A binder for this site has to cover hydrophobic side chains on a helix and the neighbouring strands while accommodating the aspartates and polar backbone groups beside them. Burying carbon is generally favourable, but a polar group stripped of water needs a new partner. The target is the FDX-ACB domain of the phenylalanine--tRNA ligase beta subunit from Prochlorococcus marinus subsp. pastoris.

The target sequence is: PTVPKMERDINFIFNKKYLVSEIISQIKKSGTKLLENVNLIDVYDDDSFGKEFISYTFRLSYRDSEKTLLDSDIGYLHDSVVEIIEKKFSTKLR

The starting design, a 66-residue minibinder, is: NKKTILVLRPNILGRPVFLVGFQMPDGLVLVTVATSKGTKYVEFKSKEKDLEKIMYEVAREVVKKQ

In silico complex, binder last:
Amino acid sequence: PTVPKMERDINFIFNKKYLVSEIISQIKKSGTKLLENVNLIDVYDDDSFGKEFISYTFRLSYRDSEKTLLDSDIGYLHDSVVEIIEKKFSTKLR
Amino acid sequence: NKKTILVLRPNILGRPVFLVGFQMPDGLVLVTVATSKGTKYVEFKSKEKDLEKIMYEVAREVVKKQ
């Protein structure tokens, strides 16, 4: 067994012009070495979003091979990742 | 009327692969293809309703190009 990971799910409504691959690439770039993995875990479309928009949910897995992370260890980093995505893709965390 | 989600762990062209597929009611399909050489995300519209069939076809094309 290894040091456990800390997971955070984030959900945004994106314009469909953005590819999932480019969104994931930006999340990975923003998350530093502590962000071990990013997975697309949900895709949701609804008429209320408008036809050009879609909801994606990503699961971010943070891990340090040397210690068990606490919320305080990743809070500012995670908030920064969210803020960067909001600005780059013109969206808001839901 | 609901999206379909499927997770598969097949062997494709002799290689173990991890697949996650989403199929939306309007025909949008997103497939994650994770191999030892990296992860690729493929998205497109399809009239095919069999998500597993789609995922195998996508995975084969991704692995073949690696």

All structures and binding effects here are computed predictions, not experimental findings. Each variant is compared with the best design so far, called the reference, and every swap is made in the binder.

Per the model, p.Tyr41Leu appears to be neutral for binding. On the binder's fourth strand, Tyr41 rests against target Ile24, whereas leucine meets target Val20 and Leu40, and binder Leu30 also gains contact with Leu40. One set of hydrophobic contacts seems to stand in for another. The starting design remains the reference.

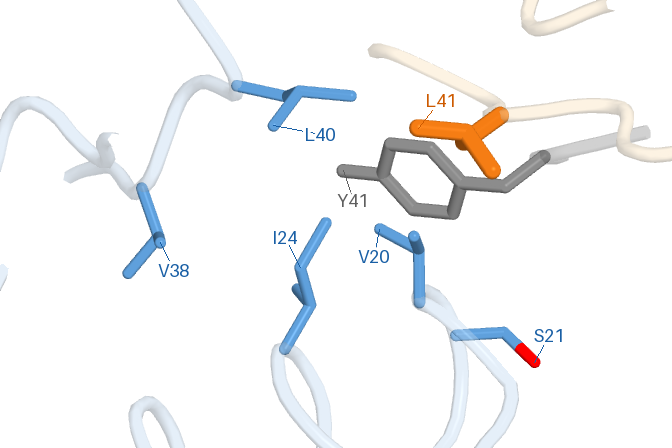
The p.Tyr41Leu swap, with the old side chain in gray, the new one in orange, and target residues including Val20, Ile24 and Leu40 in blue. Each close-up shows one of several predicted models, with close polar atoms joined by dashes; only those that persist from model to model count as bonds in the text.

The predicted outcome of p.Glu43Leu is a loss of binding. Binder Glu43, also on the fourth strand, lies against target Leu19 and Val20 and hydrogen-bonds to the Val20 backbone. The variant cannot be placed reliably on the target. Leucine's side chain cannot form hydrogen bonds, which may explain the loss.

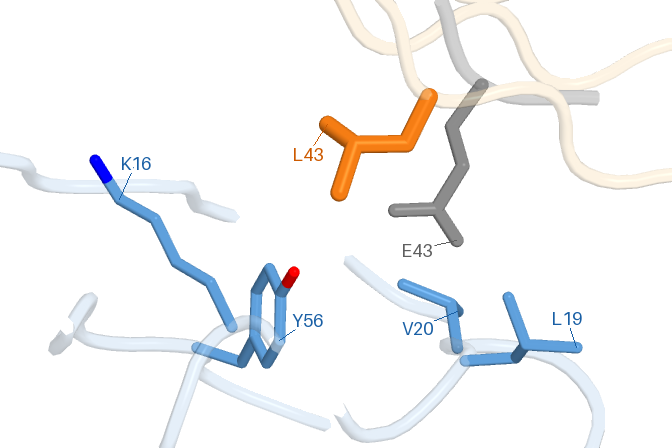
The p.Glu43Leu swap beside target Lys16, Leu19, Val20 and Tyr56.

Given p.Met24Val, the model expects diminished binding. Met24, on the binder's second strand, reaches target Val43 and Tyr44. No dependable pose emerges with valine, which is shorter, branches next to the backbone and plausibly cannot span that distance.

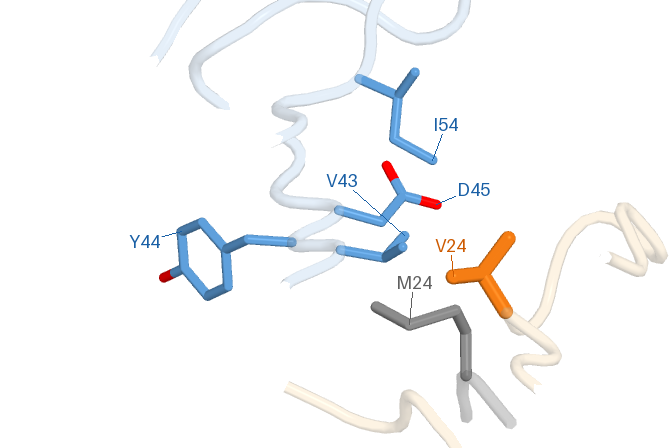
The p.Met24Val swap with target Val43, Tyr44, Asp45 and Ile54.

In terms of predicted binding, p.Met24Phe makes the binder inferior to the reference. Methionine's contacts with target Val43 and Tyr44 give way to an uncertain placement. Since both a small branched residue and a rigid ring fall short, the position may depend on methionine's combination of reach and flexibility.

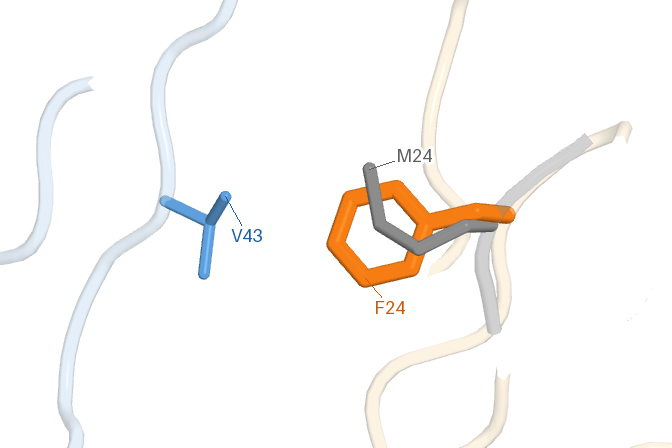
The p.Met24Phe swap near target Val43, with the old binder laid onto the new pose.

What p.Tyr41Asn produces is weaker predicted binding. The tyrosine packs against target Ile24, but with asparagine the model settles on no trustworthy arrangement. Leucine is tolerated here, so the likely need is for nonpolar bulk, which a short amide lacks.

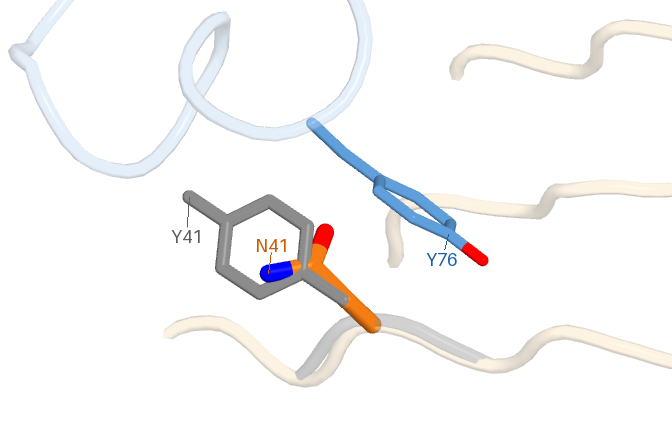
The p.Tyr41Asn swap near target Tyr76, with the old binder superimposed on the new pose.

Per the model, p.Glu43Phe appears to compromise binding. A phenyl ring cannot reproduce the glutamate's hydrogen bond to the backbone of target Val20, and the resulting pose is doubtful. As with leucine, extra hydrophobic surface seems a poor exchange for that polar contact.

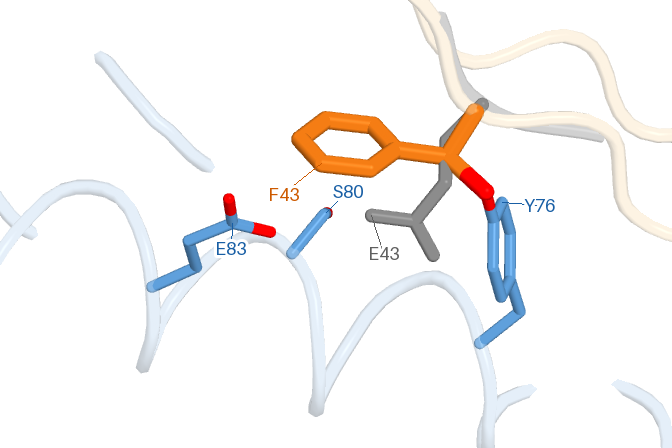
The p.Glu43Phe swap with target Tyr76, Ser80 and Glu83, the old binder overlaid on the new pose.

For p.Phe22Ile, the computed outcome is a loss of binding. Phe22, on the binder's second strand, lies along the target strand at Leu40, Ile41, Asp42 and Val43. The isoleucine variant has no reliable placement to inspect, but a broad, flat ring probably covers this stretch better than a smaller branched chain.

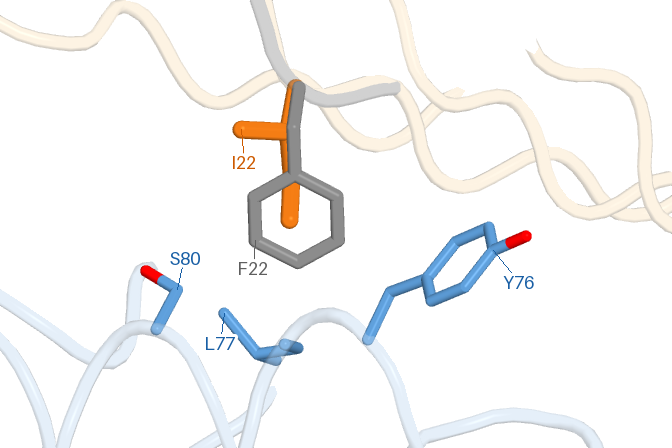
The p.Phe22Ile swap with target Tyr76, Leu77 and Ser80, the old binder laid onto the new pose.

Given p.Leu30Ile, the model expects greatly improved binding. On the binder's third strand, Leu30 touches target Val20 and Val43, while Ile30 meets target Leu40, Val43 and Tyr56. Binder Glu43 also gains a hydrogen bond to that tyrosine. Leucine and isoleucine are isomers, so shape is the likely cause: branching nearer the backbone may fit this patch better, and it generally suits a strand. This variant becomes the reference.

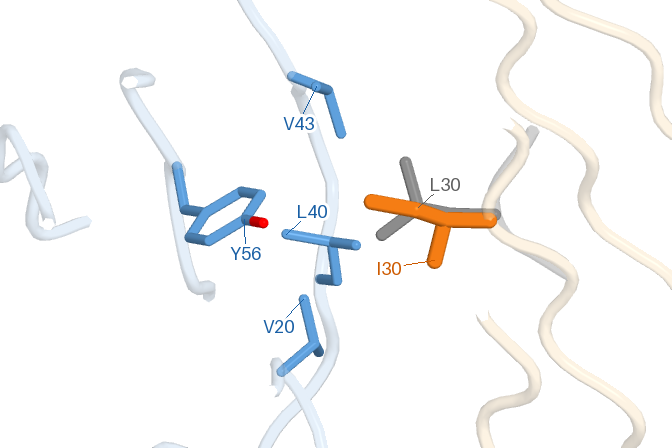
The p.Leu30Ile swap among target Val20, Leu40, Val43 and Tyr56.

In predicted binding, p.Glu43Gln makes the binder superior to the reference. Glutamine keeps the contact with target Leu19 and the hydrogen bond to the Val20 backbone. The bond to target Tyr56 disappears, as does binder Phe22's contact with target Ile41, so the contacts alone do not explain the gain. Perhaps a neutral amide costs less to withdraw from water than a carboxylate. The swap is carried forward alongside Ile30.

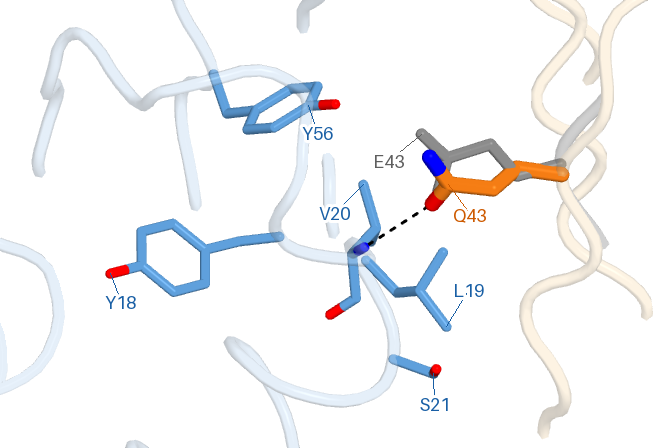
The p.Glu43Gln swap beside target Leu19, Val20 and Tyr56.

What p.Gln43Leu produces in the model is much weaker binding. Glutamine both leans on target Leu19 and bonds to the Val20 backbone, and with leucine no credible pose is found. Leucine now trails both a charged and a neutral polar residue here, which points to hydrogen bonding as the missing property.

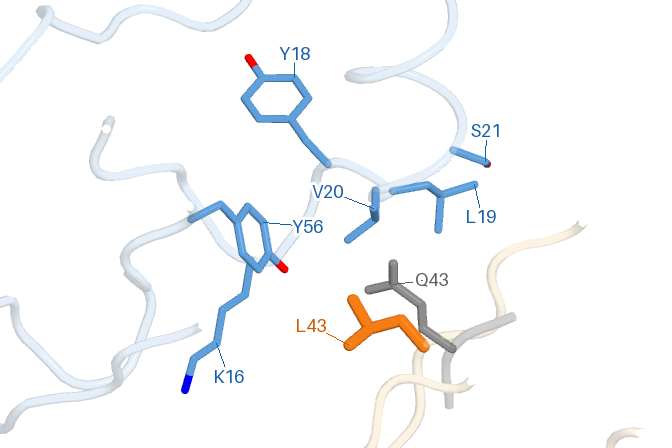
The p.Gln43Leu swap with target Tyr18, Leu19, Val20 and Ser21.

According to the prediction, p.Ile30Val compromises binding. In the current reference, binder Ile30 sits against target Val20, Val43 and Tyr56, whereas valine only grazes Val20, Leu40 and Val43. New contacts from binder Phe22 to target Ile41 and from binder Tyr41 to target Ser21 do not make up the difference. Valine keeps the branching but is a carbon short, suggesting that the side chain must also fill the space.

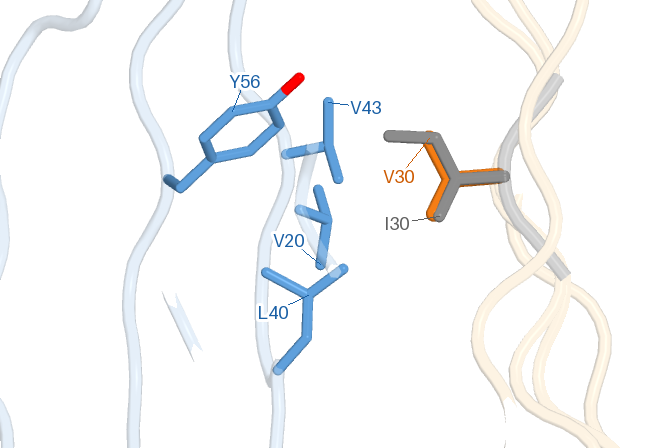
The p.Ile30Val swap among target Val20, Leu40, Val43 and Tyr56.

The modelled outcome of p.Lys3Trp is a large loss of binding. From a binder loop, Lys3 forms a salt bridge with target Asp42 and a hydrogen bond to the backbone of target Val43. Tryptophan keeps the hydrogen bond and lies against target Val43 and Tyr44, but gives up the salt bridge.

The effects spread further. Binder Asn1 gains hydrogen bonding to the backbone of target Asp45, and binder Asp26 is no longer close to that residue's like charge. However, binder Met24 loses target Tyr44, and binder Ile30 loses target Val43. The lost charge pair and disturbed packing presumably outweigh the gains.

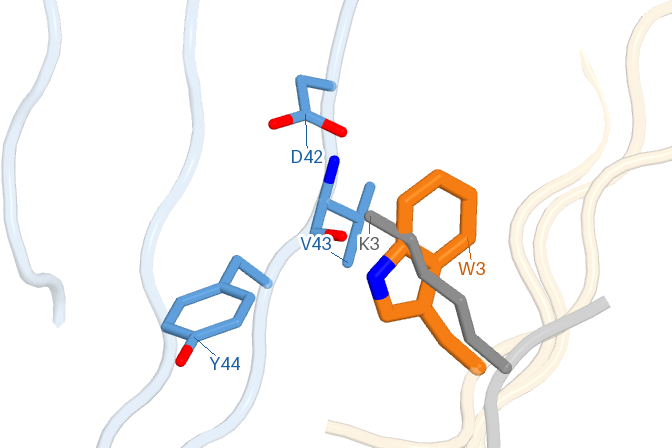
The p.Lys3Trp swap beside target Asp42, Val43 and Tyr44.

Given p.Thr39Val, the model expects essentially unaltered binding. Neither residue makes a lasting target contact from this spot on the binder's fourth strand, so trading a hydroxyl for a methyl probably has little to act on. The reference keeps Thr39.

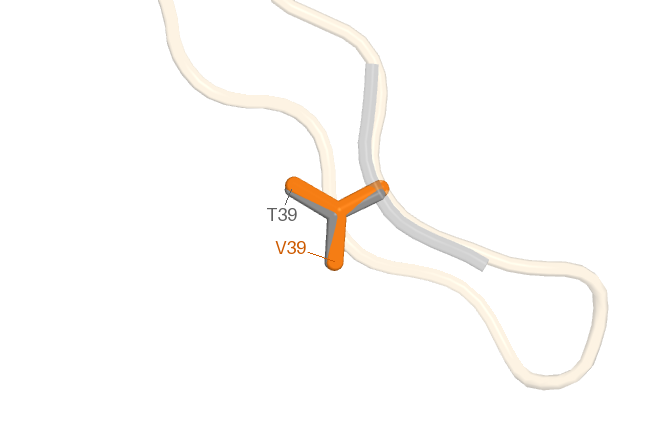
The p.Thr39Val swap, with no target residue near enough to draw.

In terms of computed binding, p.Phe22Glu leaves the binder far inferior to the reference. The ring covers target Leu40, Asp42 and Val43. With glutamate the binder sits differently, and the new side chain meets target Leu19 and Val20, hydrogen-bonding to the Val20 backbone. A negative charge is likely unwelcome against hydrophobic residues and an aspartate. The new contacts belong to another pose and should not be read as additions to the old interface.

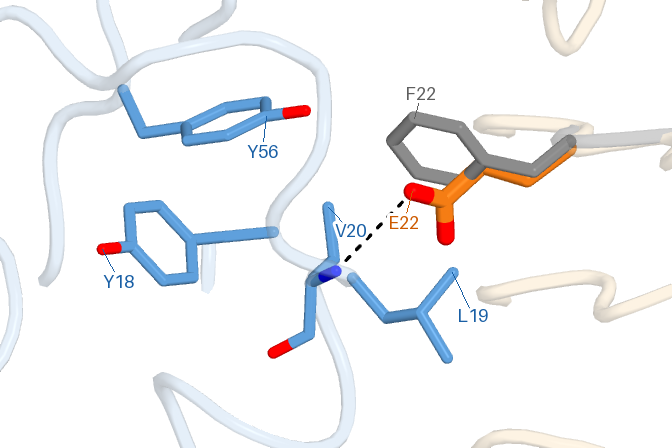
The p.Phe22Glu swap with target Tyr18, Leu19, Val20 and Tyr56, the old binder superimposed on the new pose.

What p.Gln43Trp produces is much weaker predicted binding. Glutamine's fit against target Leu19 and the Val20 backbone is replaced by an unreliable placement. Tryptophan can donate a hydrogen bond, but it is bulky and lacks the acceptor oxygen shared by glutamate and glutamine, and either difference could matter.

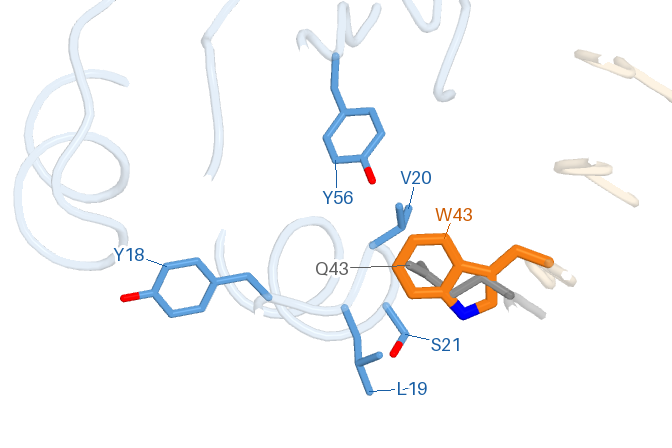
The p.Gln43Trp swap with target Leu19, Val20, Ser21 and Tyr56.

Per the model, p.Lys45Tyr appears to boost binding slightly. Lys45, on the binder's fourth strand, has no persistent target contact, and tyrosine just brushes target Lys16. Removing a positive charge near that lysine may help, though so light a contact supports no firm explanation. Tyr45 joins the reference.

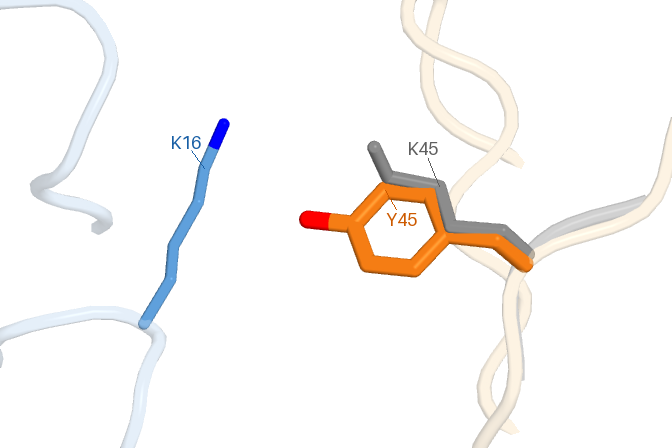
The p.Lys45Tyr swap near target Lys16.

The predicted outcome of p.Asn11Lys is no appreciable change in binding. This binder loop position makes no sustained target contact with either residue. Elsewhere, binder Tyr41 loses its packing and backbone hydrogen bond with target Leu40 at no evident cost, in keeping with its earlier tolerance of leucine. The swap is not kept.

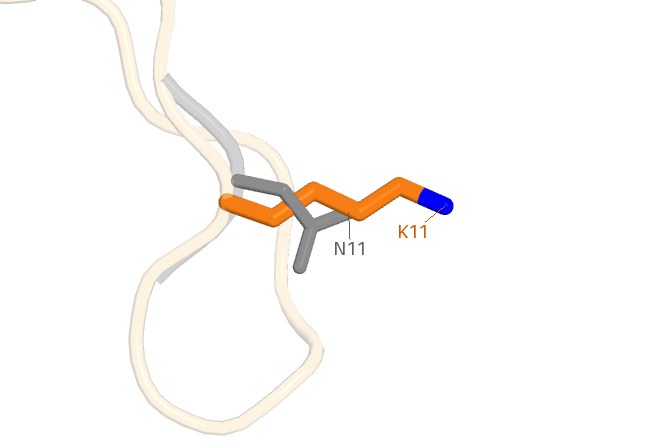
The p.Asn11Lys swap, with no target residue close enough to be shown.

The best design overall is p.Leu30Ile + p.Glu43Gln + p.Lys45Tyr, which is predicted to bind far better than the start and has a confidently modelled interface.

Its sequence is: NKKTILVLRPNILGRPVFLVGFQMPDGLVIVTVATSKGTKYVQFYSKEKDLEKIMYEVAREVVKKQ

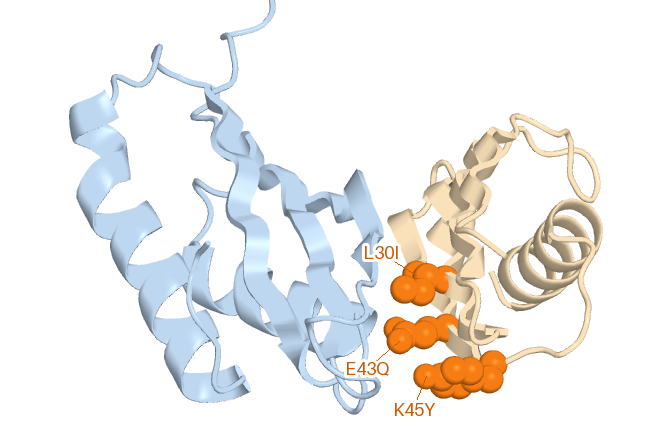
The final complex, with the target in pale blue, the binder in pale orange and the side chains that differ from the start as orange spheres.

The predictions favour a binder whose hydrophobic centre is closely shaped to the surface around target Val20, Leu40 and Val43. That means a phenylalanine ring at binder position 22, a long, flexible methionine at 24, and isoleucine at 30 in preference to leucine or valine. Binder position 41 is more forgiving, accepting tyrosine or leucine, though asparagine fares worse.

Around that centre, they favour specific polar partners: lysine at binder position 3 for target Asp42, and glutamine at 43 for the backbone of target Val20. Tyrosine at binder position 45 adds a little, while the swaps tried at 11 and 39 make no clear difference. The predictions argue against a negative charge at 22, tryptophan at 3, and hydrophobic or aromatic residues at 43. Added hydrophobic bulk is not expected to help where it displaces a salt bridge or the hydrogen bond to the Val20 backbone.